Q: The target is a protein of the Tir chaperone (CesT) family from Comamonadaceae: MSLSYEDVLKEFAHHVGLDSEALLRTEEVLIDGFPIGLQLEGSPVSGDVLFFTTLGTPTSEHLDRIARTLLEANNFWVGTGGCTIGLQQETKAVTLCGRIAIDAALTGESLAALLSGFVDTAAFWKAFVEGTPADGGAAPLMPPHMGLRA

The starting binder is a nanobody: QVQLQESGGGLVQAGGSLRLSCAASGQTFNIGIMGWFRQAPGKEREFVALIFWGSGRTYYADSVQGRFTISRDNAETTVYLQMNSLKPEDTAVYYCAAQERGTISSKPPYVYWGQGTQVTVSS

A model of the two together, with the target as the first chain:
Amino acid sequence: MSLSYEDVLKEFAHHVGLDSEALLRTEEVLIDGFPIGLQLEGSPVSGDVLFFTTLGTPTSEHLDRIARTLLEANNFWVGTGGCTIGLQQETKAVTLCGRIAIDAALTGESLAALLSGFVDTAAFWKAFVEGTPADGGAAPLMPPHMGLRA
Amino acid sequence: QVQLQESGGGLVQAGGSLRLSCAASGQTFNIGIMGWFRQAPGKEREFVALIFWGSGRTYYADSVQGRFTISRDNAETTVYLQMNSLKPEDTAVYYCAAQERGTISSKPPYVYWGQGTQVTVSS
């Protein structure tokens, strides 16, 4: 029997020692300095939980230097752990976002584990986005390593 | 899972060289990127270099461009950081990191970090 979105968040709050009423009101949790937004998409019992954070707001010039690498990391999730690196249209912030289906596997504990891995991925890419990359030239795009070729 | 073992840190005079190594062991088939980061006392961790495992494509922070080189040994799932022309500003704990290729799941973690190795550059 799967939990609803609200029940998952309550169970998560209990698991990590947070006030569940505050979490449900704000839909935001701070993990290792990363404010993580949570959002229901679709049905509270069969939709998805979206989770997201910002990685930084680089200057346009810096973004131009790193954009190809960020696209490479997204390609077949080779460097994003199943998440997506994006650019927020209005703020120009570089974001990391993911989604997970609400089903029997999603619990407060499994959400906590998922968000821990998400923060580790965010830490990697935040440091990259805020650093000044070397001009290493363009490398060929990697072919997909997923079953498309096997 | 994946375990990362760093080595090669130490004390060196400005202008000198060091080579760091990071050996990955365990379930390494799905590693997509490896990289090096560093953290000086009182500062945030900063990016140093990365290498895409499949293509070998590399990227460097501006502060190390032309002085540091990241490379790999596919047979041993090992990444190296050759650090030349070292400056006191390079003094930090250097961390190896590995990102798995993957999908969102309830199975953590997607990134593995080493415990760090100290590099100290004396003037």

Where do they meet?

A: Every structure and binding outcome here comes from prediction, not measurement. Numbering is sequential along each chain, with no antibody scheme.

The nanobody's CDR2 and framework cover a helical surface that includes target Thr69, Glu72, Phe124, Trp125 and Phe128. CDR3 lies along the target loop from Val78 to Cys83 and reaches a hydrophobic patch around target Phe51, Ile100 and Leu114.

Q: The first round combines Arg101→Ile and Pro108→Met in CDR3. What happens?

A: Arg101 rests against target Val78, while Pro108 only grazes target Ala113. The double mutant is predicted to bind more tightly and becomes the baseline. The pose shifts, Ile101 keeps the Val78 contact, and Met108 settles against target Gly81, Cys83, Leu114, Gly117 and Phe118. Its long, flexible side chain plausibly fills nonpolar space that proline cannot reach, but neither mutation can be credited alone.

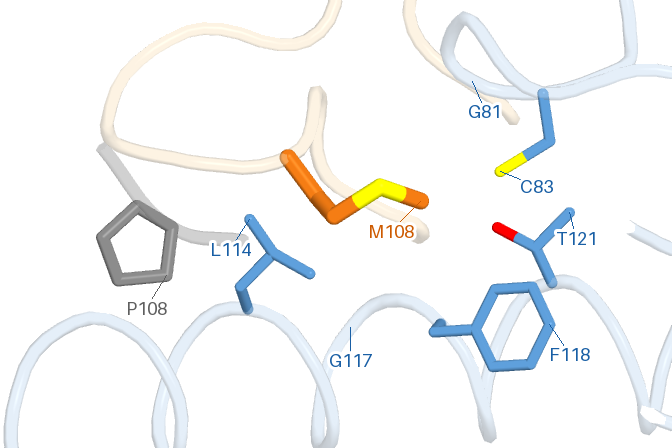
Pro108→Met near target Cys83, Leu114 and Phe118, with the old binder laid onto the new pose, the old side chain gray, the new one orange and target residues blue. These views use one predicted model apiece and draw its polar contacts as dashes; the text follows the consensus of the predictions, so the two can differ.

Q: What about Leu50→Phe in CDR2?

A: Leu50 sits against target Trp125 and Phe128. Phenylalanine scores below the baseline, so leucine stays. The ring keeps both contacts and adds target Thr69 and Phe124, but touching more need not mean fitting better. A rigid, flat ring may suit this space less well than a branched chain.

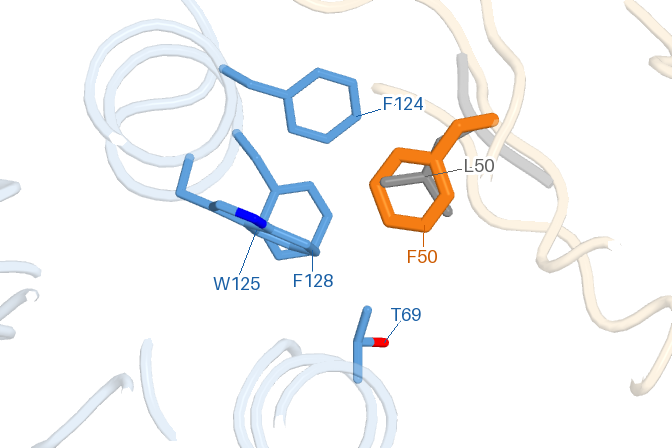
Leu50→Phe with target Thr69, Phe124, Trp125 and Phe128.

Q: And Tyr59→Leu, also in CDR2?

A: Tyr59 contacts target Ile66 and Phe128. Predicted binding is about the same, and the mutation is not kept. Leucine touches target Thr69 and Phe128. Elsewhere, binder Leu50 loses target Trp125, and binder Glu44 nears the similarly charged target Glu130. The tyrosine ring appears dispensable.

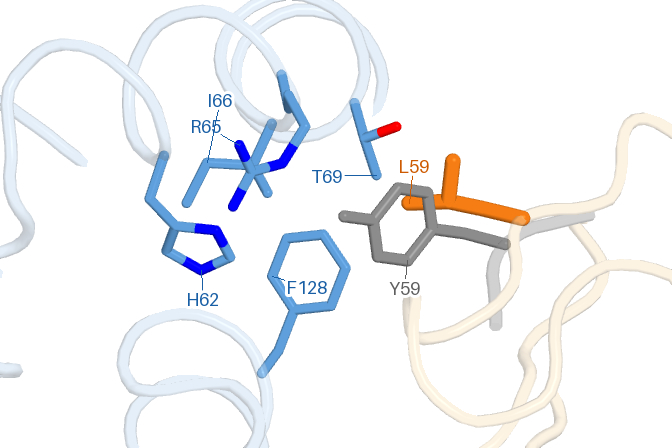
Tyr59→Leu with target Ile66, Thr69 and Phe128.

Q: How does Leu50→Tyr fare?

A: This replaces the leucine lying against target Trp125 and Phe128. The variant is expected to be a far weaker binder and is dropped. It has no reliable placement on the target, so its contacts are unknown. Tyrosine may combine phenylalanine's awkward shape with the cost of burying a hydroxyl.

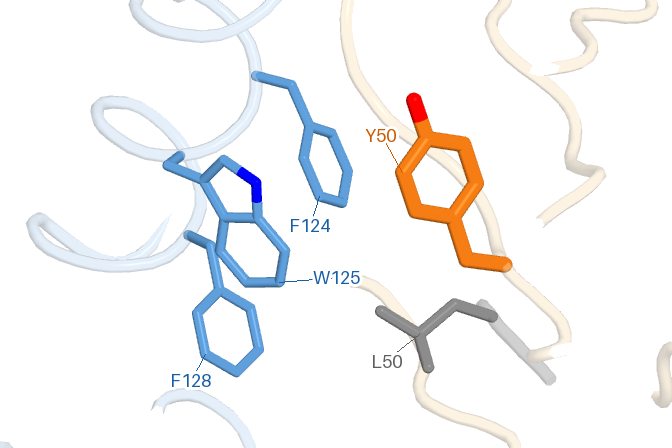
Leu50→Tyr with target Phe124, Trp125 and Phe128.

Q: What does Phe52→Tyr do in CDR2?

A: Phe52 nestles among target Thr69, Glu72, Ala73 and Val78. Tyrosine scores far below the baseline, and phenylalanine remains. The modelled pose is too uncertain to interpret. Since only a hydroxyl is added, the site probably lacks room or a hydrogen-bond partner for it.

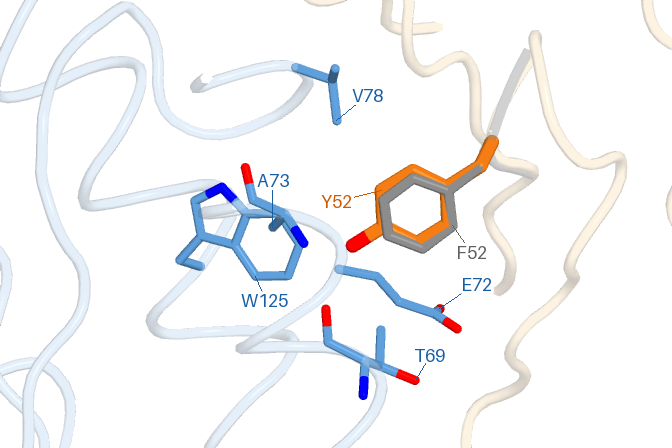
Phe52→Tyr laid onto the earlier design's pose, beside target Thr69, Glu72, Ala73 and Val78.

Q: What comes of Tyr59→Ala?

A: It removes the ring that leans on target Ile66 and Phe128. This variant outperforms the baseline in silico and replaces it. Alanine only brushes target Thr69 and Phe128, so new contacts do not explain the gain. As leucine makes no difference here, a much smaller side chain may be what lets the surrounding surfaces settle.

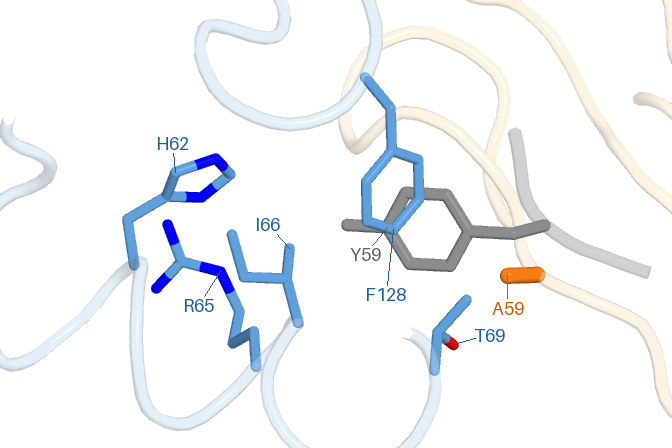
Tyr59→Ala with target Ile66, Thr69 and Phe128.

Q: And Ser105→Ala in CDR3?

A: Ser105 makes glancing contact with target Ile100 and Leu114. The mutant is predicted to bind more weakly and is set aside. Alanine still skims Ile100, and binder Gln99 gains target Phe124, but binder Ile104 loses target Cys83 and Ile100. Serine may help hold the loop in a shape that seats its neighbour.

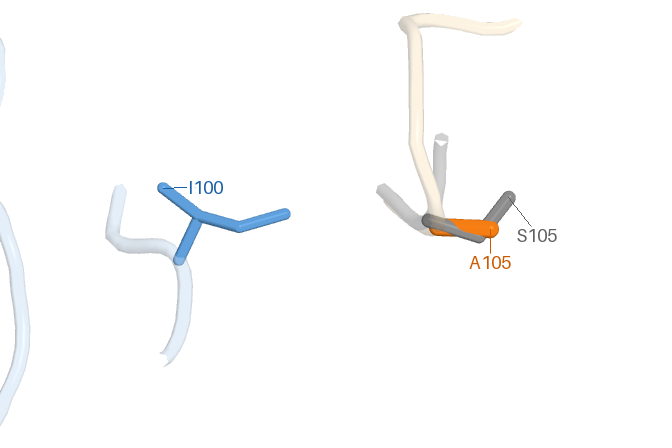
Ser105→Ala with target Ile100.

Q: What about Gly32→Ser in CDR1?

A: Gly32 just reaches target Val78. Serine scores level with the baseline and is not adopted. It presses against Val78 and hydrogen-bonds to its backbone, while binder Asp62 and Gln99 gain target Arg65 and Phe124, respectively. However, binder Ile33 loses target Gly79 and binder Ile101 loses Val78, so gains and losses may cancel.

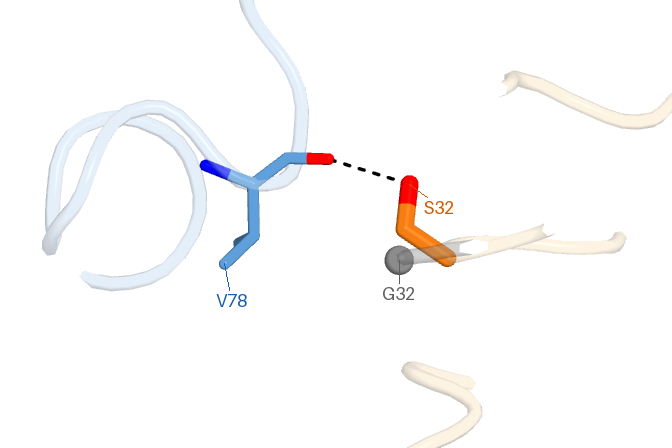
Gly32→Ser with target Val78.

Q: The next round pairs Arg57→Thr in CDR2 with Glu100→Asp in CDR3. How does it go?

A: Arg57 lies against target Glu72, forms a salt bridge with it and hydrogen-bonds to target Thr69, but is also near the positive target Arg68. Glu100 grazes target Gly81. Expected binding hardly changes, and neither mutation is kept. Thr57 touches and hydrogen-bonds to Glu72, while Asp100 has no consistent partner. Binder Ser55 also gains a hydrogen bond to Glu72, and binder Ile33 meets target Phe124. New bonds and less repulsion might offset the lost salt bridge, though the two mutations' effects cannot be separated.

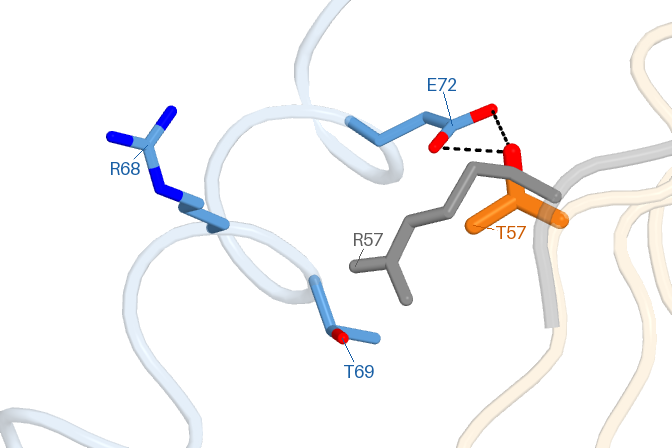
Arg57→Thr with target Arg68, Thr69 and Glu72.

Q: What happens with Leu50→His?

A: In this baseline, Leu50 touches target Thr69, Trp125 and Phe128. Histidine underperforms by a wide margin in silico and is discarded. No dependable pose emerges. All three rings tried here fare worse than leucine, the polar ones most of all, suggesting that both shape and hydrophobicity matter.

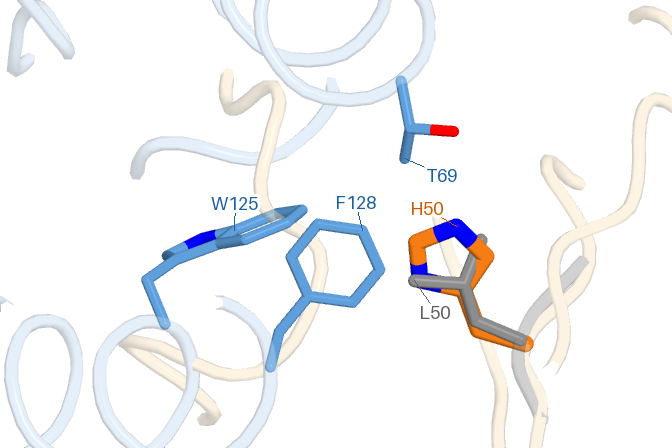
Leu50→His laid onto the earlier design's pose, beside target Thr69, Trp125 and Phe128.

Q: And Phe52→Arg?

A: Phe52 still contacts target Thr69, Glu72, Ala73 and Val78. The arginine variant is predicted to bind far more weakly, leaving the baseline unchanged. It cannot be placed with confidence. Although arginine could in principle pair with Glu72, a long, charged side chain probably cannot replace the ring's close nonpolar fit.

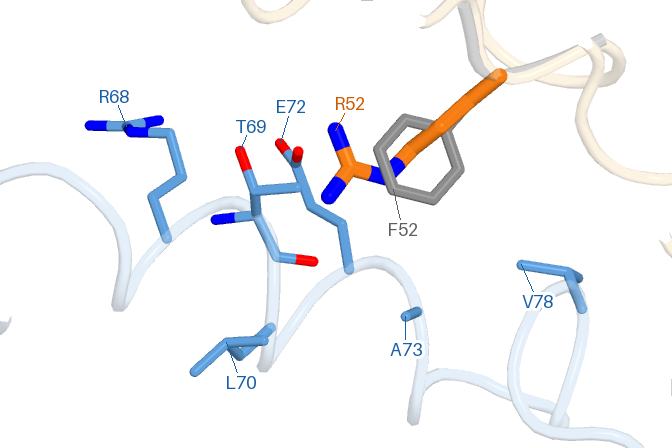
Phe52→Arg laid onto the earlier design's pose, beside target Arg68, Thr69, Glu72, Ala73 and Val78.

Q: How does Phe52→Tyr do now that the binder carries Ala59?

A: Phenylalanine has the same neighbours, target Thr69, Glu72, Ala73 and Val78. Tyrosine again scores far below the baseline, gives no trustworthy pose and is dropped. The apparent intolerance of a hydroxyl holds in both backgrounds.

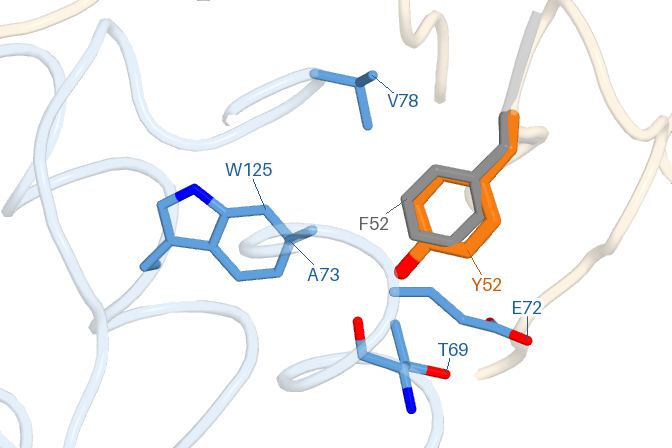
Phe52→Tyr laid onto the earlier design's pose, with target Thr69, Glu72, Ala73, Val78 and Trp125.

Q: What about Gly54→Ser in CDR2?

A: Gly54 has no lasting contact with the target. The serine variant is expected to be a stronger binder and becomes the baseline. The contacts do not explain this: Ser54 finds no steady partner either, and binder Ile101 loses target Val78. One possibility is that replacing flexible glycine steadies the loop carrying binder Phe52.

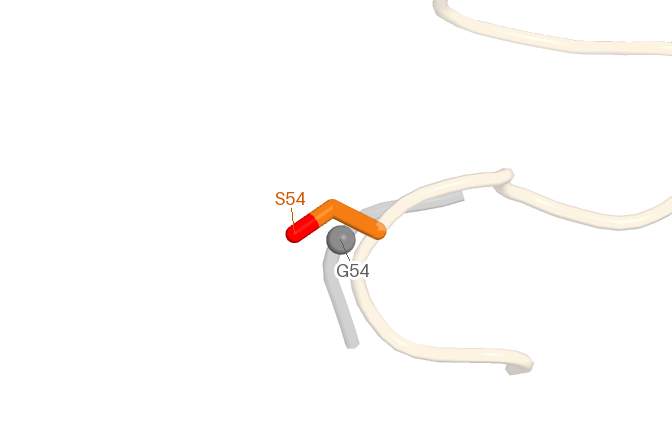
Gly54→Ser, with no target residue close enough to be drawn.

Q: How does Ser106→Ile fare in CDR3?

A: Ser106 lightly touches target Ile100 and Ser110. Isoleucine underperforms in silico, so serine stays. The new side chain merely skims target Ala105, Ser110 and Leu114, and probably adds hydrophobic bulk without burying it.

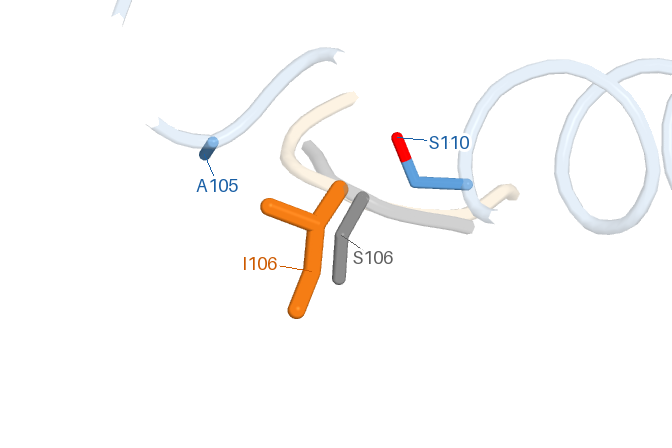
Ser106→Ile with target Ala105 and Ser110.

Q: And Pro109→Tyr in the same loop?

A: Pro109 rests on target Gly81. Weaker binding is predicted for tyrosine, which is not kept. It only brushes target Gly81 and Gly117. Binder Ile101 regains target Val78, and binder Gly102 forms a backbone hydrogen bond with target Trp77. Binder Ile104 also meets Trp77 but loses target Phe51, Gly82 and Cys83. Proline's rigidity likely helps keep Ile104 in its patch.

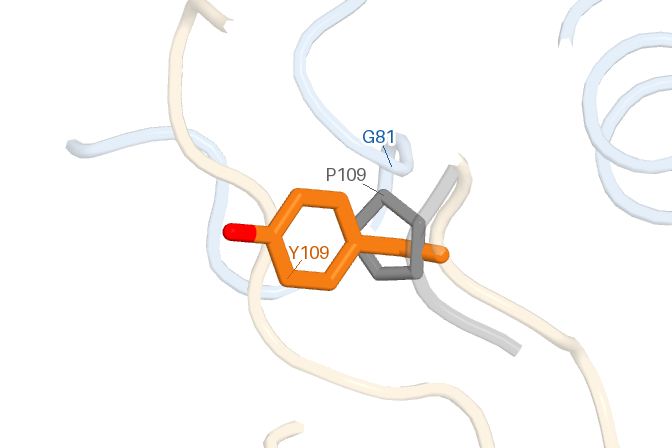
Pro109→Tyr with target Gly81.

Q: Which design comes out best overall?

A: The one carrying Gly54→Ser, Tyr59→Ala, Arg101→Ile and Pro108→Met. It scores far above the starting nanobody, with a confidently predicted interface. Its sequence is: QVQLQESGGGLVQAGGSLRLSCAASGQTFNIGIMGWFRQAPGKEREFVALIFWSSGRTAYADSVQGRFTISRDNAETTVYLQMNSLKPEDTAVYYCAAQEIGTISSKMPYVYWGQGTQVTVSS

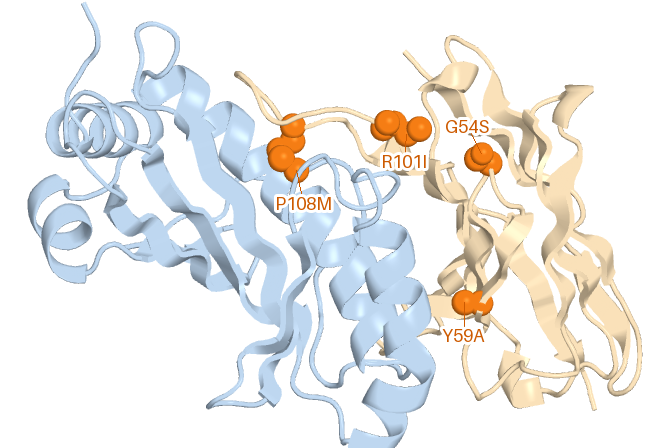
The whole final complex, with the target pale blue, the binder pale orange and the side chains that differ from the start as orange spheres.

Q: So what does this target want from a binder?

A: The predictions favor closely fitted nonpolar side chains in two areas. On the helical surface, binder Leu50 meets target Trp125 and Phe128, and binder Phe52 sits by target Ala73 and Val78. Framework Phe37 and Phe47 extend that contact, though neither is varied. In CDR3, Ile104 and Met108 cover the patch around target Cys83 and Leu114, with Ser105 and Pro109 apparently supporting the loop.

Around this core, binder Arg57 and Asp62 form salt bridges with target Glu72 and Arg65, respectively, although Arg57 seems replaceable. Small residues are favored at two other binder positions: alanine at 59 and serine at 54.

The predictions argue against rings at binder position 50, especially polar ones, and against a hydroxyl or positive charge at 52. They also disfavor hydrophobic bulk at 106 and CDR3 mutations that pull Ile104 from its patch, even when new contacts appear elsewhere.